Client: The target is the septal ring lytic transglycosylase RlpA family protein from Paracraurococcus.

Target sequence: MRRYLGVLLVGLAALATGPAEAYQQGIASWYGSRLEGRRMANGERFYRRAPYCAHRSLPLGTRIQVRNLDTRKAATCLVTDRGPYRIGRIVDVSEAVARRIGLRSVGIAPARIIVVARR

Starting nanobody: QVQLVESGGGLVQPGGSLRLSCAASRSISSFVSMGWYRQAPGKERESVASHFRRISPQYADSVKGRFTISRDNAKNTVYLQMNSLKPEDTAVYYCTTLSYGDGRYSWGQGTQVTVSS

The two are predicted to dock like this:
Amino acid sequence: MRRYLGVLLVGLAALATGPAEAYQQGIASWYGSRLEGRRMANGERFYRRAPYCAHRSLPLGTRIQVRNLDTRKAATCLVTDRGPYRIGRIVDVSEAVARRIGLRSVGIAPARIIVVARR
Amino acid sequence: QVQLVESGGGLVQPGGSLRLSCAASRSISSFVSMGWYRQAPGKERESVASHFRRISPQYADSVKGRFTISRDNAKNTVYLQMNSLKPEDTAVYYCTTLSYGDGRYSWGQGTQVTVSS
């Protein structure tokens, strides 16, 4: 599967003017512990306790809020890596972020991404 | 273990309509998503419509305004209403689901839609 859901939503979200408007909606998942120490797309090493996330196209260094729509909990992460490329998935988050949004035990969940205003 | 059976494909003239059905062997309320993909000759499989739990239905730009995904939980069936069909919509249409847990997609065998004069 090389085609990804959400290409059209990414185009629309590029026109968003603020952090309250959803950038993208789809499936969130999280990095397995096996990825600890792996080099990320930004050149740094992955740490499962850091607030990191992967996104296919957002600039590295972008801060995003990921909201788990099943739990209604949200957390902020820094886009440091590329992917996920599995169908329907829009973001992979670190274990720390997964715990904060109630994603850890279920593995995947419907989610909403908002781009937080950059500082 | 989840079986998906598509139906409702066929031959139709440009401008016509078809309704595809996808019957699931388990309750569709237990899936994180259900959706429709299509594959035209010589092209890669592409998303057409997706219905993620708690998210409004999402559509490819090429079908927005013409196609509508819907569901009937009592019948464990997802539908794709296709209006204003164009020759470019000719493809095999696949139903797919995503379950919680291992995150595996299930796929149907596909149903052919042919739009030609």
């Amino acid at each position: 599967m090389r085609r990804y859901l959400g290409v059209l939503l990414v185009g629309l979200a590029a026109l968003a003017t603020g952090p309250a408007e959803a950038y993208q909606q789809g499936i969130a998942s999280w990095y397995g512990s096996r990825l600890e120490g792996r080099r990320m797309a930004n050149g740094e090493r992955f740490y499962r306790r850091a607030p990191y996330c992967a996104h296919r196209s957002l600039p590295l260094g972008t801060r995003i809020q990921v909201r788990n729509l099943d739990t209604r909990k949200a957390a902020t992460c820094l886009v440091t890596d590329r992917g996920p490329y599995r169908i329907g998935r829009i973001v992979d988050v670190s274990e720390a972020v997964a715990r904060r949004i109630g994603l850890r035990s279920v593995g995947i969940a419907p989610a909403r991404i908002i781009v937080v205003a950059r500082r | 273990q989840v079986q998906l059976v598509e139906s409702g494909g066929g031959l139709v003239q440009p401008g016509g309509s078809l309704r595809l059905s996808c019957a699931a062997s388990r309750s569709i309320s237990s899936f994180v998503s259900m959706g429709w993909y299509r594959q035209a000759p010589g092209k890669e499989r592409e998303s057409v419509a997706s219905h993620f739990r708690r998210i409004s239905p999402q559509y490819a730009d090429s079908v927005k305004g013409r196609f509508t995904i819907s569901r009937d939980n009592a019948k464990n069936t997802v539908y794709l209403q296709m209006n204003s069909l164009k020759p470019e919509d000719t493809a095999v249409y696949y139903c797919t689901t995503l379950s919680y847990g291992d995150g595996r997609y299930s796929w149907g065998q596909g149903t052919q839609v042919t739009v030609s004069s």

Consultant: Every structure and effect on binding here comes from computation, not experiment.

Client: Numbering each chain sequentially, what do the binder changes R54Y and G103K do?

Consultant: R54, in CDR2, lies against target L69 and forms a salt bridge with target D70. G103, in CDR3, grazes target R86, R89 and I108. The pair is predicted to be harmless but brings no gain, so the start remains the working design. Y54 hydrogen-bonds to D70 and reaches target P110, perhaps compensating for the lost bridge.

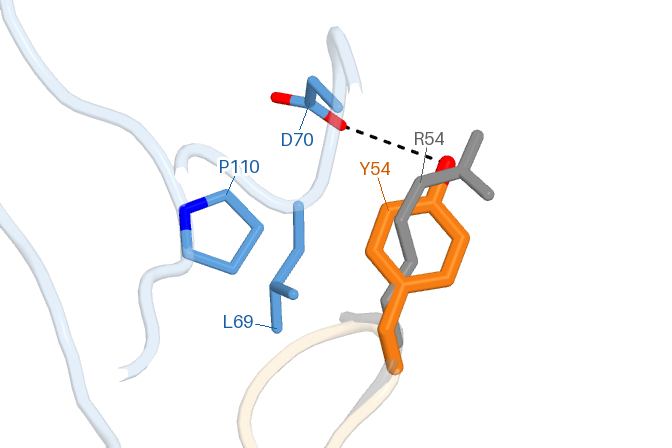
R54Y beside target L69, D70 and P110, with the old side chain gray, the new one orange and target residues blue. Dashes in these pictures mark polar contacts in a single prediction; the text counts only contacts that most of the models share.

Client: What about R54Y with R53K?

Consultant: Unlike its salt-bridging neighbor, R53 only brushes target D70 and P110. This mutant ranks far lower. It has no reliable pose, so contacts cannot explain why.

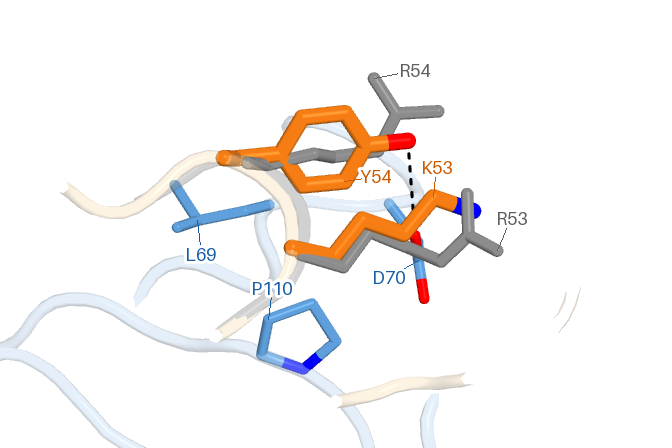
R54Y and R53K near target L69, D70 and P110.

Client: And G103A with Y105L, both in CDR3?

Consultant: G103 makes only glancing contacts, while Y105 rests on target I87 and hydrogen-bonds to its backbone. The mutant is predicted to bind far worse. Its placement is uncertain, though leucine's inability to make a side-chain hydrogen bond may contribute.

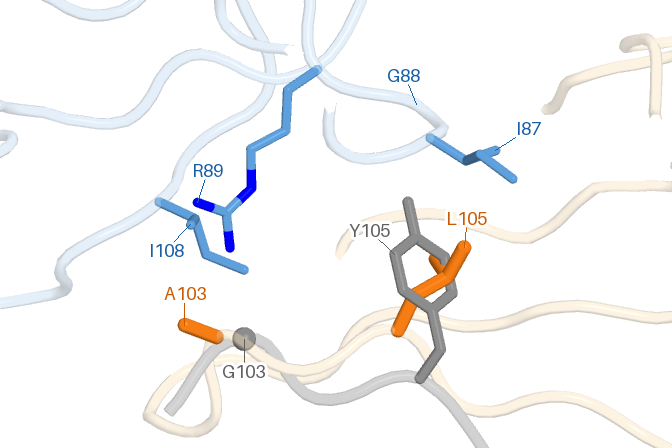
G103A and Y105L near target I87, G88, R89 and I108.

Client: How does F52M with Y105R fare?

Consultant: F52, in CDR2, covers target G26, I27 and G88, and Y105 holds target I87. The modelled interface deteriorates. R105 keeps both interactions with I87, but M52 loses G88, and binder Q58 loses its hydrogen bond to the backbone of target Q25. These losses may outweigh the contacts gained elsewhere.

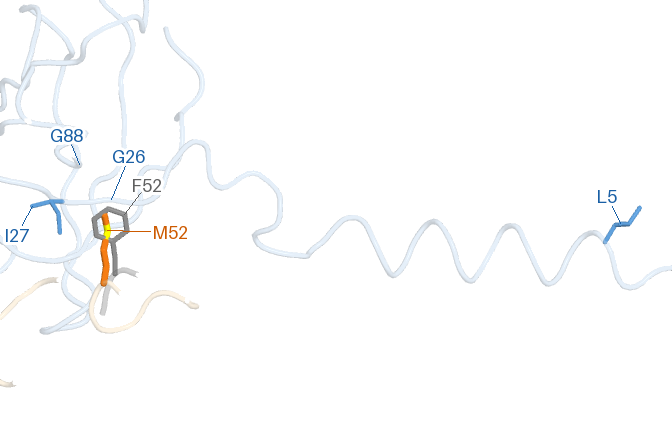
F52M among target L5, G26, I27 and G88.

Client: Suppose we combine S50L and S99I?

Consultant: S50, in CDR2, has no consistent target contact, and S99, in CDR3, just reaches target I108. The pair is predicted to weaken binding. No dependable pose emerges, leaving the cause open.

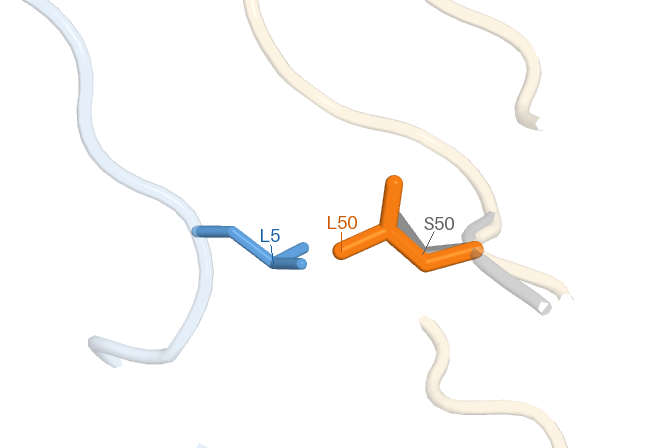
S50L near target L5, with the mutant overlaid on the earlier design's pose.

Client: What does Y105W do alone?

Consultant: It replaces the tyrosine that engages target I87 and its backbone, and is predicted to be very harmful. The larger ring may fit poorly, but there is no trustworthy pose to confirm that.

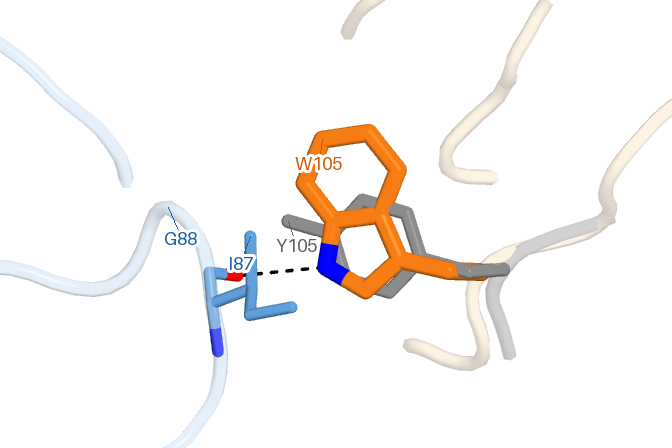
Y105W beside target I87 and G88.

Client: What about F52I with L98E?

Consultant: F52 contacts target G26, I27 and G88, and L98, in CDR3, sits on target I27 and I108. This mutant is predicted to bind better and becomes the working design. I52 trades G88 for target P110. E98 keeps I108 and forms salt bridges with target R86 and R89, while binder G101 gains a backbone hydrogen bond to target V106. Pairing an acid with those arginines plausibly helps, though neither change is tested alone.

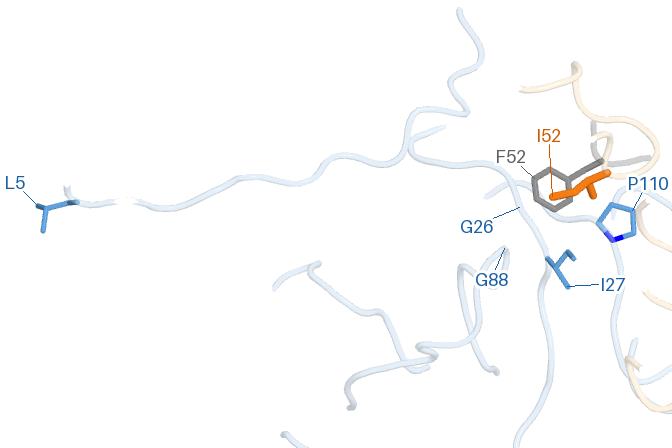
F52I among target L5, G26, I27, G88 and P110.

Client: On that design, what does G103K do?

Consultant: The backbone of G103 now hydrogen-bonds to target R86. The mutant ranks lower. K103 makes no lasting contact, and binder Y100 slips off target I108. Lysine may be unwelcome near the target's arginines, or the loop may need glycine's flexibility in this background.

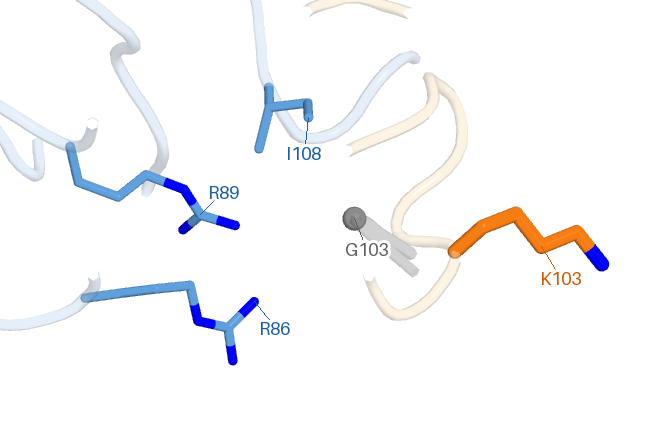
G103K near target R86, R89 and I108.

Client: And R54Y with R104E?

Consultant: R54 bridges to target D70, while R104, in CDR3, skims target R86. Together the changes are predicted to be harmful. Y54 again hydrogen-bonds to D70, E104 gains no salt bridge, and binder V32 loses target I27. That lost packing may matter, even though binder R53 takes over the bridge to D70.

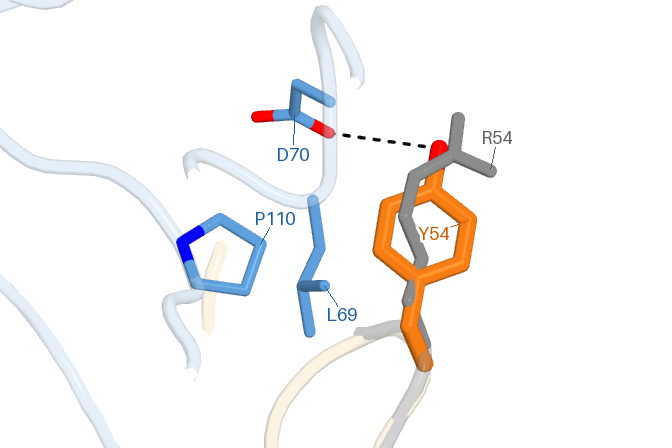
R54Y beside target L69, D70 and P110.

Client: What happens with S56P and Q58K in CDR2?

Consultant: Neither old residue steadily touches the target in the working design. The modelled interface improves, and both changes are carried forward. P56 only grazes target Q25 and K58 has no stable partner, so contacts don't explain the gain. Proline might stiffen the loop in a useful shape.

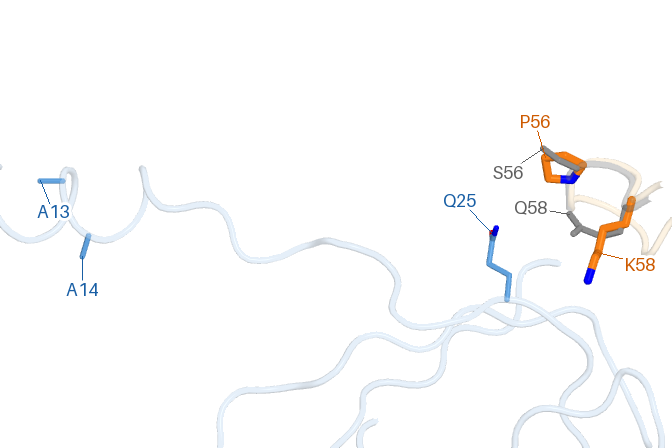
Q58K and S56P near target A13, A14 and Q25.

Client: How about S33Q with Y105S?

Consultant: S33, in CDR1, lightly touches target I27. Y105 now leans on target R86 and bonds to the backbone of target I87. The mutant is predicted to bind worse. Q33 packs against I27 and bonds to the I87 backbone, but S105 barely reaches R86. The gains at 33 may not repay shortening 105.

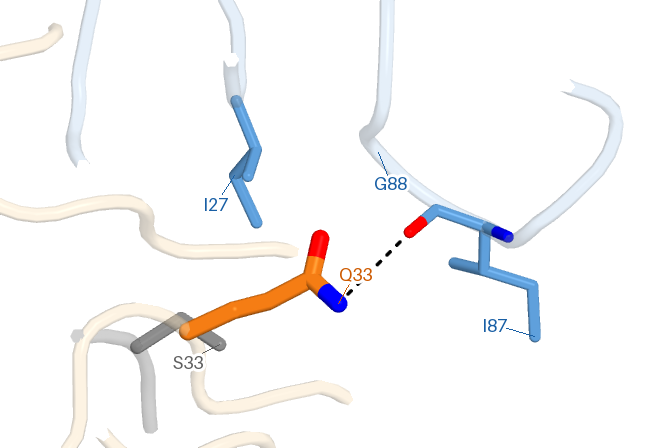
S33Q beside target I27, I87 and G88.

Client: What does G103K do now that P56 and K58 are present?

Consultant: G103 still bonds to target R86 through its backbone. The change is predicted to weaken binding greatly. This time K103 keeps that bond, so its loss cannot be the general explanation. Binder Y100 again leaves target I108, suggesting that lysine disturbs the loop.

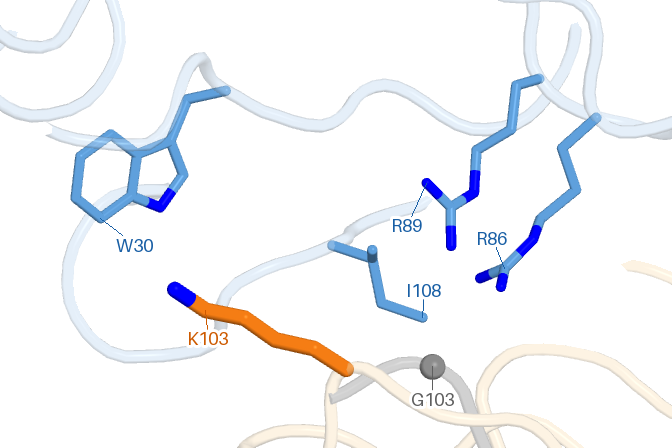
G103K near target W30, R86, R89 and I108.

Client: And V32I with R54G?

Consultant: V32, in CDR1, nestles against target I27, I108 and A109, and R54 engages target L69 and D70. The modelled interface deteriorates sharply. I32 keeps its contacts and adds target P110, whereas G54 loses the salt bridge and nearly all packing. Glycine is the likelier culprit, though the pairing prevents certainty.

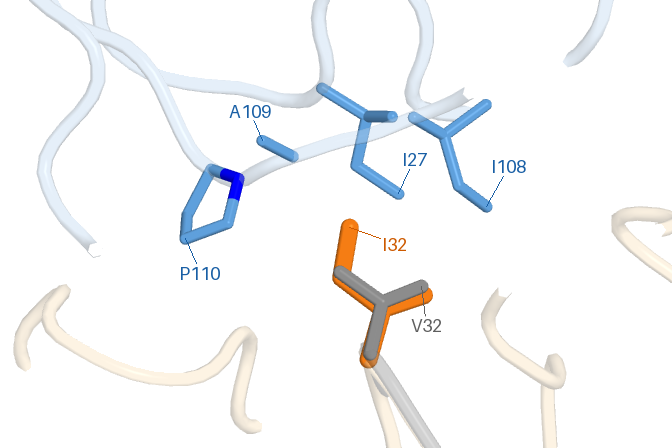
V32I among target I27, I108, A109 and P110.

Client: What about R54S with G101Y?

Consultant: R54 supplies the bridge to target D70, and G101, in CDR3, bonds backbone to backbone with target V106. This mutant ranks lower. Y101 keeps that bond and adds packing against target S105 and V106, but S54 retains only target L69. Losing D70 may cost more than the ring adds.

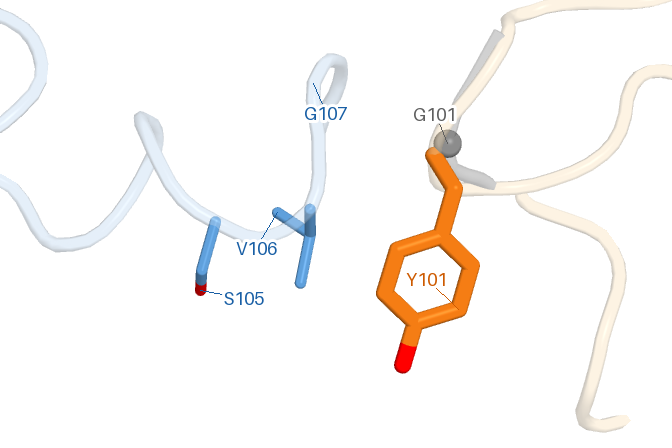
G101Y beside target S105, V106 and G107.

Client: And G101R by itself?

Consultant: G101 contributes that backbone bond to target V106. Arginine here is predicted to be harmful. The bond survives and no new contact appears, so the contacts offer no explanation.

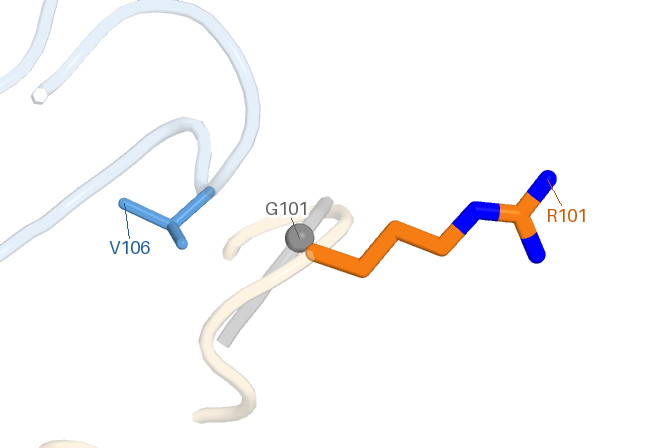
G101R beside target V106.

Client: What does Y105R do alone?

Consultant: Y105 lies against target R86 and bonds to the backbone of target I87. The change is predicted to strengthen binding and joins the working design. R105 keeps the bond and packs against I87, as does binder framework residue Y37. Binder G103 switches its backbone bond from R86 to target R89, and binder E98 gives up its R86 bridge. A long, flexible hydrogen-bond donor may settle better around I87. Its earlier showing alongside F52M could reflect that partner or the different background.

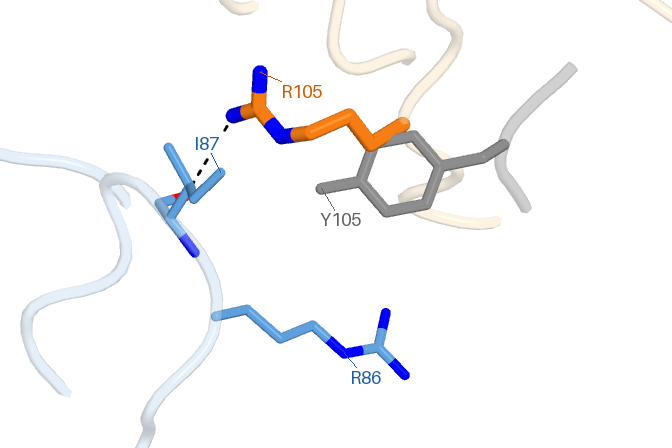
Y105R beside target R86 and I87.

Client: How do R53D and S99L fare together?

Consultant: R53 only skirts target D70 and P110, as S99 does target I108. The mutant is predicted to bind much worse. Both new residues remain peripheral, yet binder Y37 loses target I87, and binder G103 and R105 lose their hydrogen bonds. Repulsion between D53 and D70, or bulk at 99, might shift the binder.

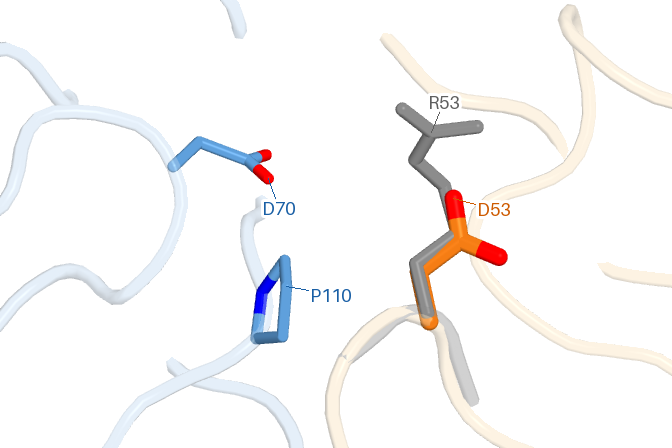
R53D near target D70 and P110.

Client: And E98F?

Consultant: E98 bridges to target R89 and rests on target I108. This mutant ranks far lower. F98 contacts target I27 instead, and binder Y37 loses target I87. This single change supports the idea that the site prefers an acid to a hydrophobic side chain.

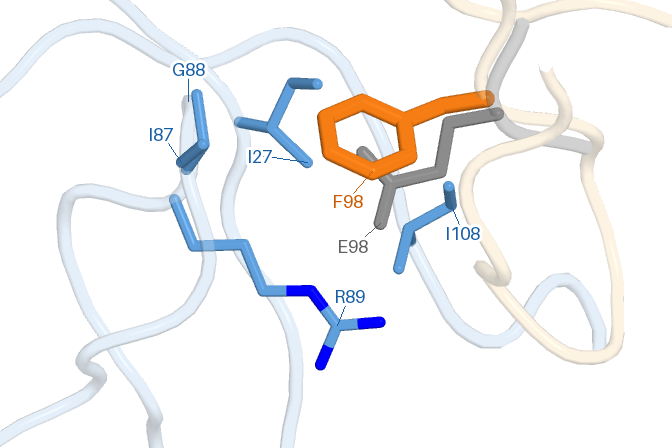
E98F among target I27, I87, G88, R89 and I108.

Client: Which design comes out best overall?

Consultant: The one carrying F52I, S56P, Q58K, L98E and Y105R. It ranks far higher than the start, and its interface is confidently predicted.

Final sequence: QVQLVESGGGLVQPGGSLRLSCAASRSISSFVSMGWYRQAPGKERESVASHIRRIPPKYADSVKGRFTISRDNAKNTVYLQMNSLKPEDTAVYYCTTESYGDGRRSWGQGTQVTVSS

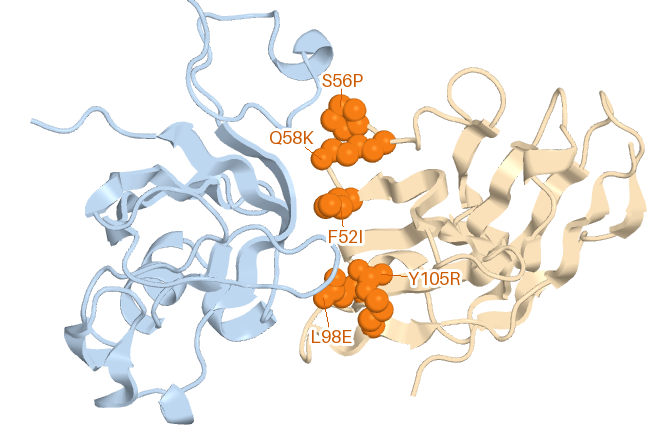
The whole final complex, with the target pale blue, the binder pale orange and side chains that differ from the start as orange spheres.

Client: What does this target want from a binder?

Consultant: The predictions favor a hydrophobic center flanked by complementary charges. Binder V32, I52 and I55 cover the target strands around I27 and P110. On one flank, binder R54 and Y100 engage target D70. On the other, an acid at binder 98 pairs with target R89, while binder Y37, W107 and R105 surround target I87, the arginine also bonding to its backbone. Glycines at binder 101 and 103 supply backbone bonds to target V106 and R89. P56 and K58 are favored as a pair, for unclear reasons.

The predictions argue against phenylalanine at 98, arginine at 101, tryptophan at 105 and, in designs carrying E98, lysine at 103. Short side chains at 54, leucine or serine at 105, replacements for R53 and bulk at 99 also look unfavorable, though that evidence comes only from paired changes.